# Editing a minibinder against a DUF1707 domain-containing protein

The target is a DUF1707 domain-containing protein from Nocardiaceae, or possibly one domain of it. Its binding site combines a largely hydrophobic patch of strands with neighboring helices and loops that carry both charged and nonpolar side chains.

Target sequence: MTDELPDRHRADVRAADADRALVAKLLSDALADGQLTLAEYDTRTAAAYKAKTYGELDVLTGDLALQPLAESVGGPDHERAVAIMSGFTRKGEWTVARRVDAIAFWGGGEFDFRQARFSAHEVTLNCVAIMGGIDITVPSTIGVEVRGAGIMGGFDHLSQTAAPNAPHLIVTGFAFWGGVGIKVKD

The binder has 68 residues and meets this site with two helices.

Starting binder sequence: SKELFDELREVLRERVEMEKEEAREKKSPEEAARIIAKLELAERMSLEAIDKATAEEEAEEAAAAGNN

Structure prediction before any mutation:
Amino acid sequence: MTDELPDRHRADVRAADADRALVAKLLSDALADGQLTLAEYDTRTAAAYKAKTYGELDVLTGDLALQPLAESVGGPDHERAVAIMSGFTRKGEWTVARRVDAIAFWGGGEFDFRQARFSAHEVTLNCVAIMGGIDITVPSTIGVEVRGAGIMGGFDHLSQTAAPNAPHLIVTGFAFWGGVGIKVKD
Amino acid sequence: SKELFDELREVLRERVEMEKEEAREKKSPEEAARIIAKLELAERMSLEAIDKATAEEEAEEAAAAGNN
Repeated sequence: MTDELPDRHRADVRAADADRALVAKLLSDALADGQLTLAEYDTRTAAAYKAKTYGELDVLTGDLALQPLAESVGGPDHERAVAIMSGFTRKGEWTVARRVDAIAFWGGGEFDFRQARFSAHEVTLNCVAIMGGIDITVPSTIGVEVRGAGIMGGFDHLSQTAAPNAPHLIVTGFAFWGGVGIKVKD
Repeated sequence: SKELFDELREVLRERVEMEKEEAREKKSPEEAARIIAKLELAERMSLEAIDKATAEEEAEEAAAAGNN
């Protein structure tokens, strides 16, 4: 019986030509949006072509306000968060929709439920992490059930019972070459 | 943009092919076949997730256009 864990150090994963092309597209969009000067664009593009790892690529786009592919400003019933070579963060007194779909492609996301306002007694968070990670922080005061799975990565399994009137969070989805991490912290 | 979803599919496909080649080079034939099967399953599931995300964005855009 093996207990070997997958390698989760994204920064050391080798980048491919398609990864560099994706970053070049993101940098071009940033130039068009006025986030980069032409000199910065030239410098970062040259660095992108030389990059050998995801870590080297990530530093080139990490400070940009990238336009999400699909992020809806939904009501209390549904919200989506999509990150590509970038991230999303939901923390503080944010309103949690009844269903939240979170998708991270070659990037990451963070959900902190400690000060969140739940729009329903039971909410579902569907997490899909491909070549990246989604980190979830929950307080000890809410119920938590995990129904997701990892394929070539991890999907934390946490079962937490809380008072009958407390919110209940169901976490679903899958992880591929990455992970969904869930920790309890007050 | 739809162009960005197309780039995502290419990144996924290229990454999967690189991992298949690494498995063929570094593992026994039997172990490589198992890894490749997992990679192909994970690729299919990931492409389906990307397709679903694409379709949902198109549906939201169509609904917004119909409301305007």

All structures and binding outcomes here are computer predictions rather than measurements. Each variant makes one edit to the baseline, meaning the best design so far, and is compared with it.

## Variant 1: A42G

Q: In which direction does A42G push predicted binding?

A: Sharply upward, and this variant becomes the baseline. In the binder's second helix, A42 rests against target I151 and F176, whereas glycine only grazes them. Glycine usually costs a helix some stability, so the gain suggests a tight spot where even a methyl group keeps the helix from settling against the target.

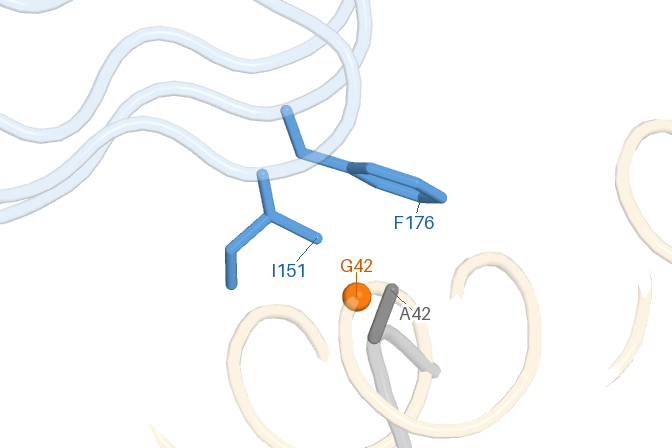
A42G beside target I151 and F176, with the old side chain gray, the new one orange and target residues blue. The close-ups each come from a single predicted structure, whose polar contacts are dashed; only those that persist from model to model count as bonds in the text.

## Variant 2: E19V

Q: Is the E19V variant expected to bind less well than the baseline?

A: Yes, weaker binding is predicted. Binder E19, in the first helix, forms a salt bridge with target R8 and lies against target W177. Valine keeps the tryptophan contact but cannot pair with the arginine, which now has the binder's positive K26 nearby. The lost charge pairing probably explains the decline.

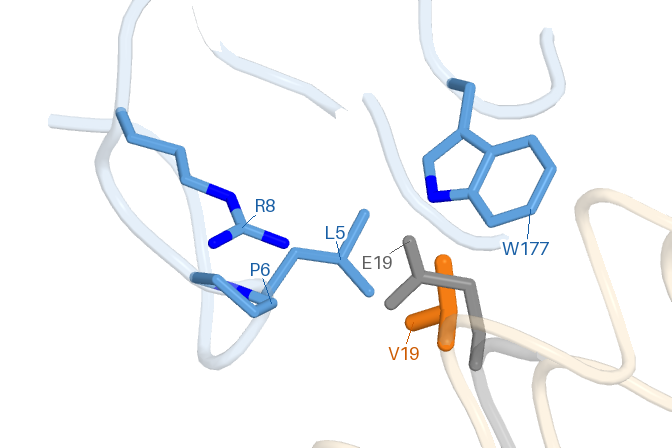
E19V with target L5, P6, R8 and W177.

## Variant 3: E22W

Q: If E22W were adopted, would it be worth keeping for binding purposes?

A: Not especially; predicted binding barely changes, and the baseline stays. The binder's first-helix E22 also pairs with target R8, and tryptophan trades that salt bridge for contact with target P6. The exchange may be roughly even, or binder E19 may be partner enough for the arginine.

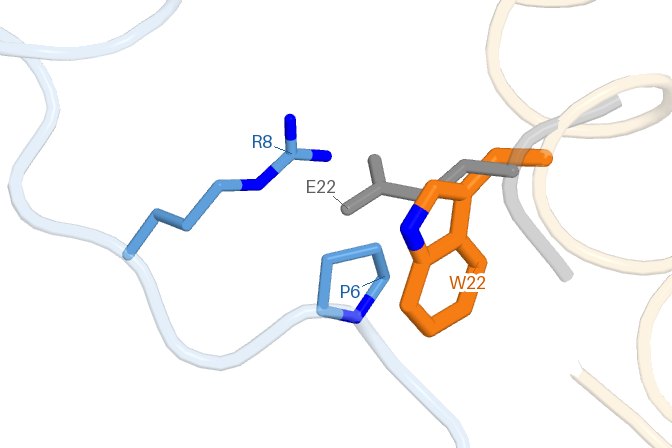
E22W with target P6 and R8.

## Variant 4: I50W

Q: What would you expect I50W to do to the strength of binding, if anything?

A: It is predicted to weaken it. I50, in the binder's second helix, only brushes target F105, while tryptophan presses against both I84 and F105. Elsewhere, binder F5 gains target I84 and binder R15 gains target M131, but binder V11 and S46 lose target F105 and F174, respectively. The large ring may win its contacts by displacing more useful ones.

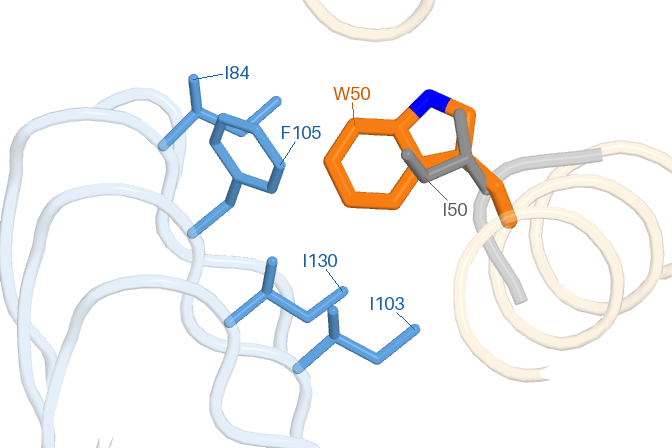
I50W with target I84, I103, F105 and I130.

## Variant 5: E14F

Q: In which direction does E14F push modelled binding?

A: Downward. The binder's first-helix E14 sits against target A16 and A18 and hydrogen-bonds to the A18 backbone. Phenylalanine cannot make that bond and merely skims A16, while binder V11 and L41 also lose contacts. This spot seems to suit a hydrogen-bond acceptor better than a nonpolar ring.

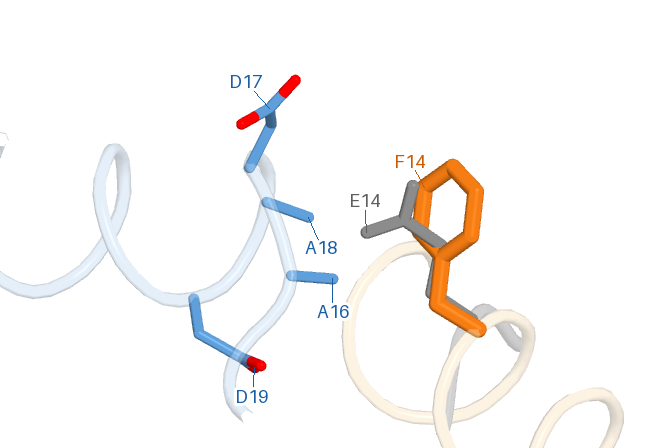
E14F with target A16, D17, A18 and D19.

## Variant 6: G42W

Q: Would the G42W variant be expected to bind less well than the baseline?

A: Yes, far weaker binding is predicted. Binder G42 lies just within reach of target I151 and F176. With tryptophan there, no reliable bound arrangement emerges, so its contacts cannot be described. Glycine outperforms both alanine and tryptophan, which suggests that the second helix has almost no room for a side chain here.

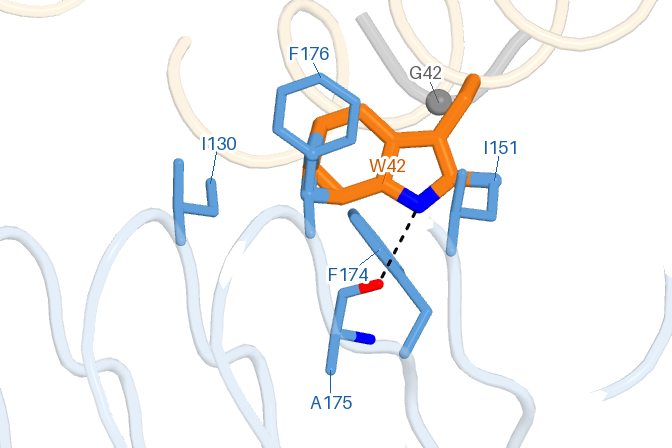
G42W with target I130, I151, F174, A175 and F176.

## Variant 7: E19Y

Q: If E19Y were adopted, would it be worth keeping?

A: No, predicted binding declines with it. Like valine at this binder position, tyrosine retains contact with target W177 and gives up the salt bridge to target R8. Binder R15 also comes near the like-charged target R10, amid other shifts. Two very different neutral replacements both fall short, strengthening the inference that the negative charge matters.

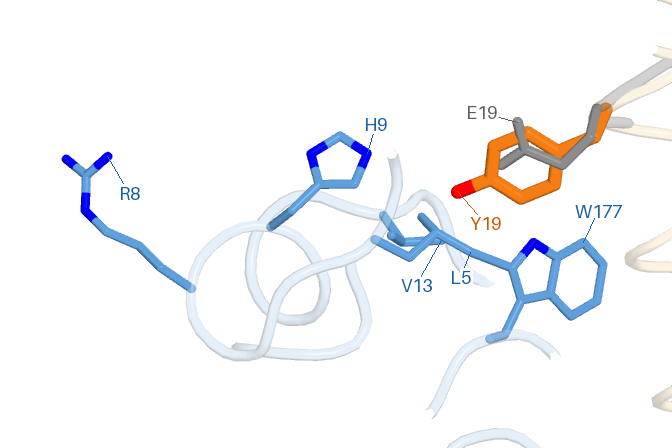
E19Y with target L5, R8, H9, V13 and W177.

## Variant 8: E43W

Q: What, if anything, would you expect E43W to do to binding strength?

A: Probably nothing, according to the prediction, and the edit is not kept. At this position in the binder's second helix, glutamate and tryptophan alike make only glancing contact with target F176. Unlike its neighbor at 42, the position appears to have space for bulk without benefiting from it.

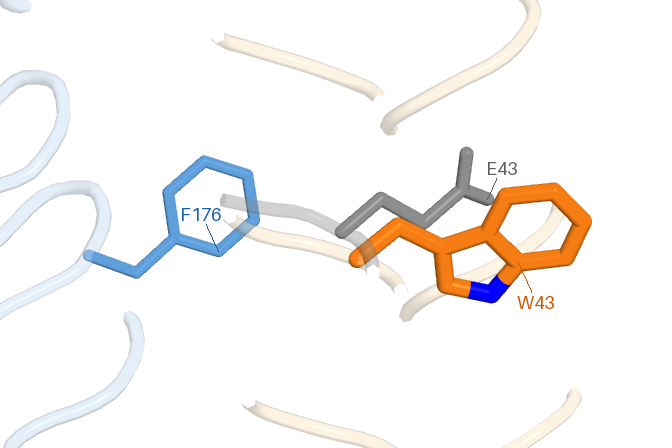
E43W with target F176.

## Variant 9: S46D

Q: In which direction does S46D push predicted binding?

A: Steeply downward. The binder's small S46, one turn along the second helix from G42, nestles against target I130 and F174. The aspartate variant cannot be placed on the target with confidence. A plausible cause is the cost of burying a larger, charged group against hydrophobic side chains that cannot replace its bonds to water.

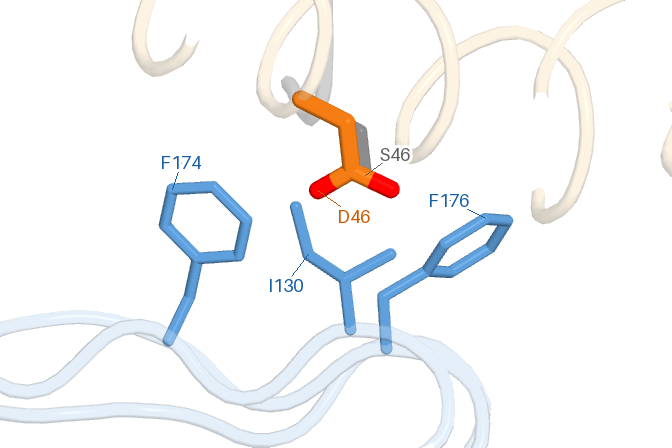
S46D with target I130, F174 and F176.

## Variant 10: M45L

Q: Is the M45L variant predicted to bind less well than the baseline?

A: Yes, weaker binding is expected. M45, in the binder's second helix, spans target I151 and F174, but leucine reaches only F174. In the other helix, binder V11 loses target L22, and binder E14 loses its hold on target A18. Methionine's longer, flexible chain may fit this surface in a way that branched leucine cannot.

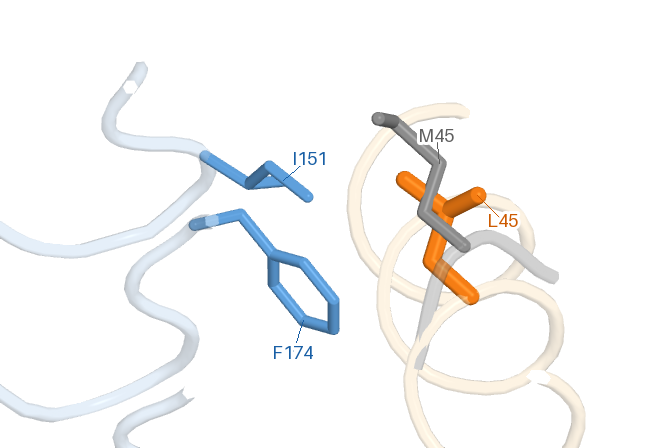
M45L with target I151 and F174, the old binder overlaid on the new pose.

## Variant 11: R34W

Q: If R34W were adopted, would it be worth keeping for binding purposes?

A: No, computed binding declines with it. Neither arginine nor tryptophan at this position in the binder's second helix touches the target consistently, so the contacts do not explain the result.

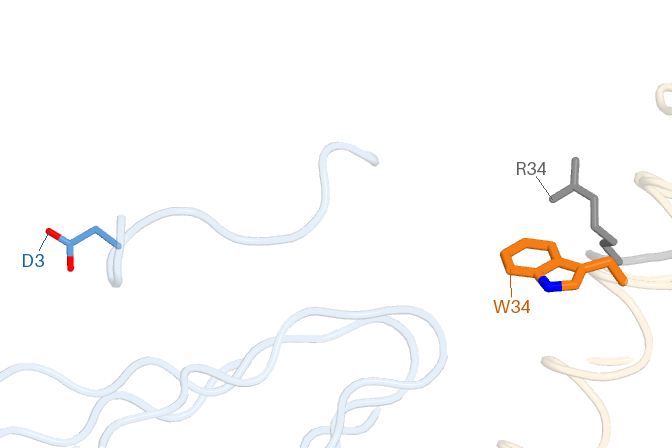
R34W with target D3.

## Variant 12: E7G

Q: What effect, if any, would you expect E7G to have on binding strength?

A: It is predicted to strengthen it, and E7G joins A42G in the baseline. The binder's first-helix E7 leans on target A21 and L22, while glycine scarcely reaches L22. Binder L4 exchanges target I84 for K25, binder L8 gains target L69, and binder E57 forms a salt bridge with target R80. Removing a charged side chain from a nonpolar spot may let the binder seat more comfortably.

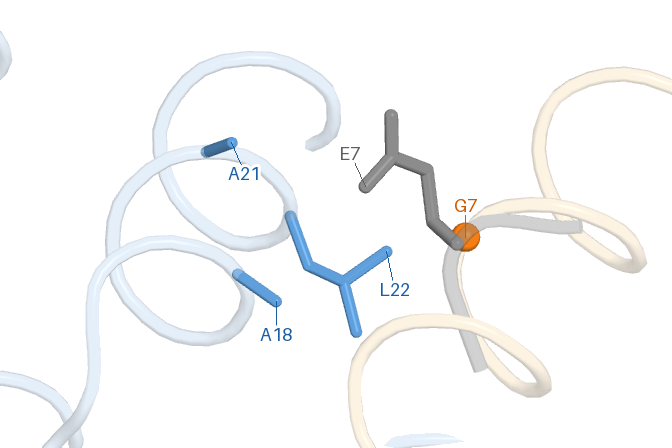
E7G with target A18, A21 and L22.

## Variant 13: F5Y

Q: In which direction does F5Y push modelled binding?

A: Nowhere much; it stays about level, and the baseline is unchanged. F5, in the binder's first helix, contacts target L69, whereas tyrosine contacts target I84. Binder L4 and L8 also leave L69, while binder V11 and L12 pick up target W106. These and other shifts appear to swap one set of hydrophobic contacts for a comparable one.

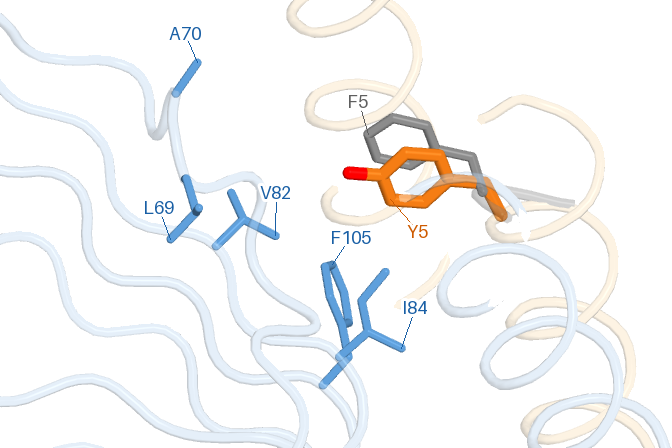
F5Y with target L69, A70, V82, I84 and F105.

## Variant 14: F5D

Q: Would the F5D variant be expected to bind less well than the baseline?

A: Yes, weaker binding is predicted. Aspartate gives up binder F5's contact with target L69 and finds no lasting partner. Binder L4 and L8 lose L69 too, but that also happens with tyrosine at no evident cost. The likelier difference is that either aromatic ring can engage the hydrophobic strands, while a short, charged side chain cannot.

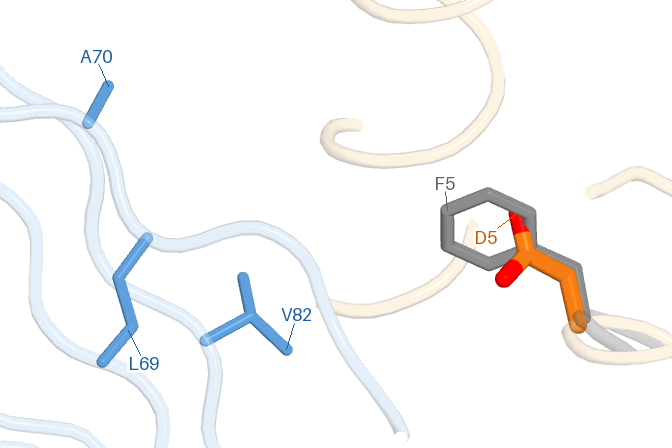
F5D with target L69, A70 and V82.

## Variant 15: L8M

Q: If L8M were adopted, would it be worth keeping?

A: Yes, predicted binding improves with it, and it enters the baseline. L8, in the binder's first helix, lies against target L69, I84 and F105. Methionine keeps I84 and F105 and reaches target V82 in place of L69. Its unbranched chain may follow the surface of these strands more closely.

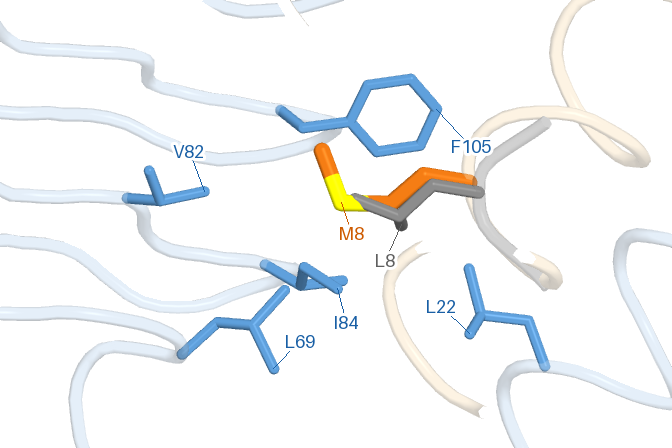
L8M with target L22, L69, V82, I84 and F105.

## The design with E7G, L8M and A42G

The best design overall carries these three edits and is predicted to bind far better than the start, with a confidently modelled interface.

Final binder sequence: SKELFDGMREVLRERVEMEKEEAREKKSPEEAARIIAKLELGERMSLEAIDKATAEEEAEEAAAAGNN

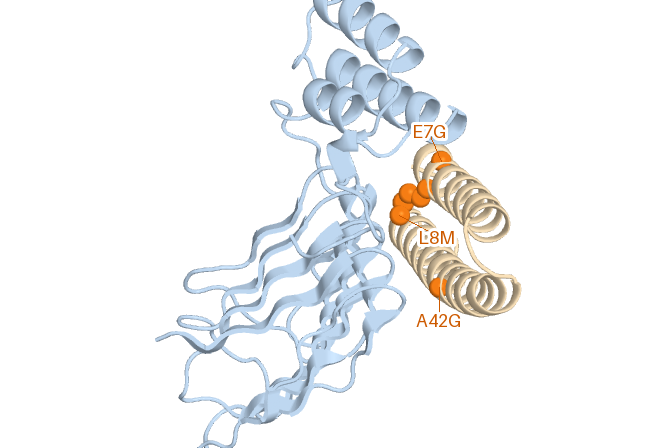
The final complex, with the target pale blue, the binder pale orange and the E7G, L8M and A42G edits as orange spheres.

## What this target wants from a binder

The predictions favor a hydrophobic core shared between both binder helices. From the first, L4, F5, M8, V11, L12 and V16 cover a surface that includes target L69, I84, F105, F176 and W177. From the second, L39, L41, M45, S46 and A49 meet the area around target I130, I151, M152 and F174. Methionine is preferred to leucine at binder positions 8 and 45, and either phenylalanine or tyrosine suits position 5.

They also favor leaving room where the helices approach the target, with glycine at binder positions 7 and especially 42, and a small, neutral residue at 46. Around the core, they favor glutamate at binder position 14 for the backbone of target A18, and at 19 for target R8. Binder R15 and E60 add modelled salt bridges to target D19 and R80, respectively, though no edit tests them.

Binder positions 22 and 43 tolerate tryptophan without gaining from it. The predictions argue against tryptophan at 34 or 50, aspartate at 5 and hydrophobic replacements at 14 or 19, and most strongly against bulk at 42 or a negative charge at 46.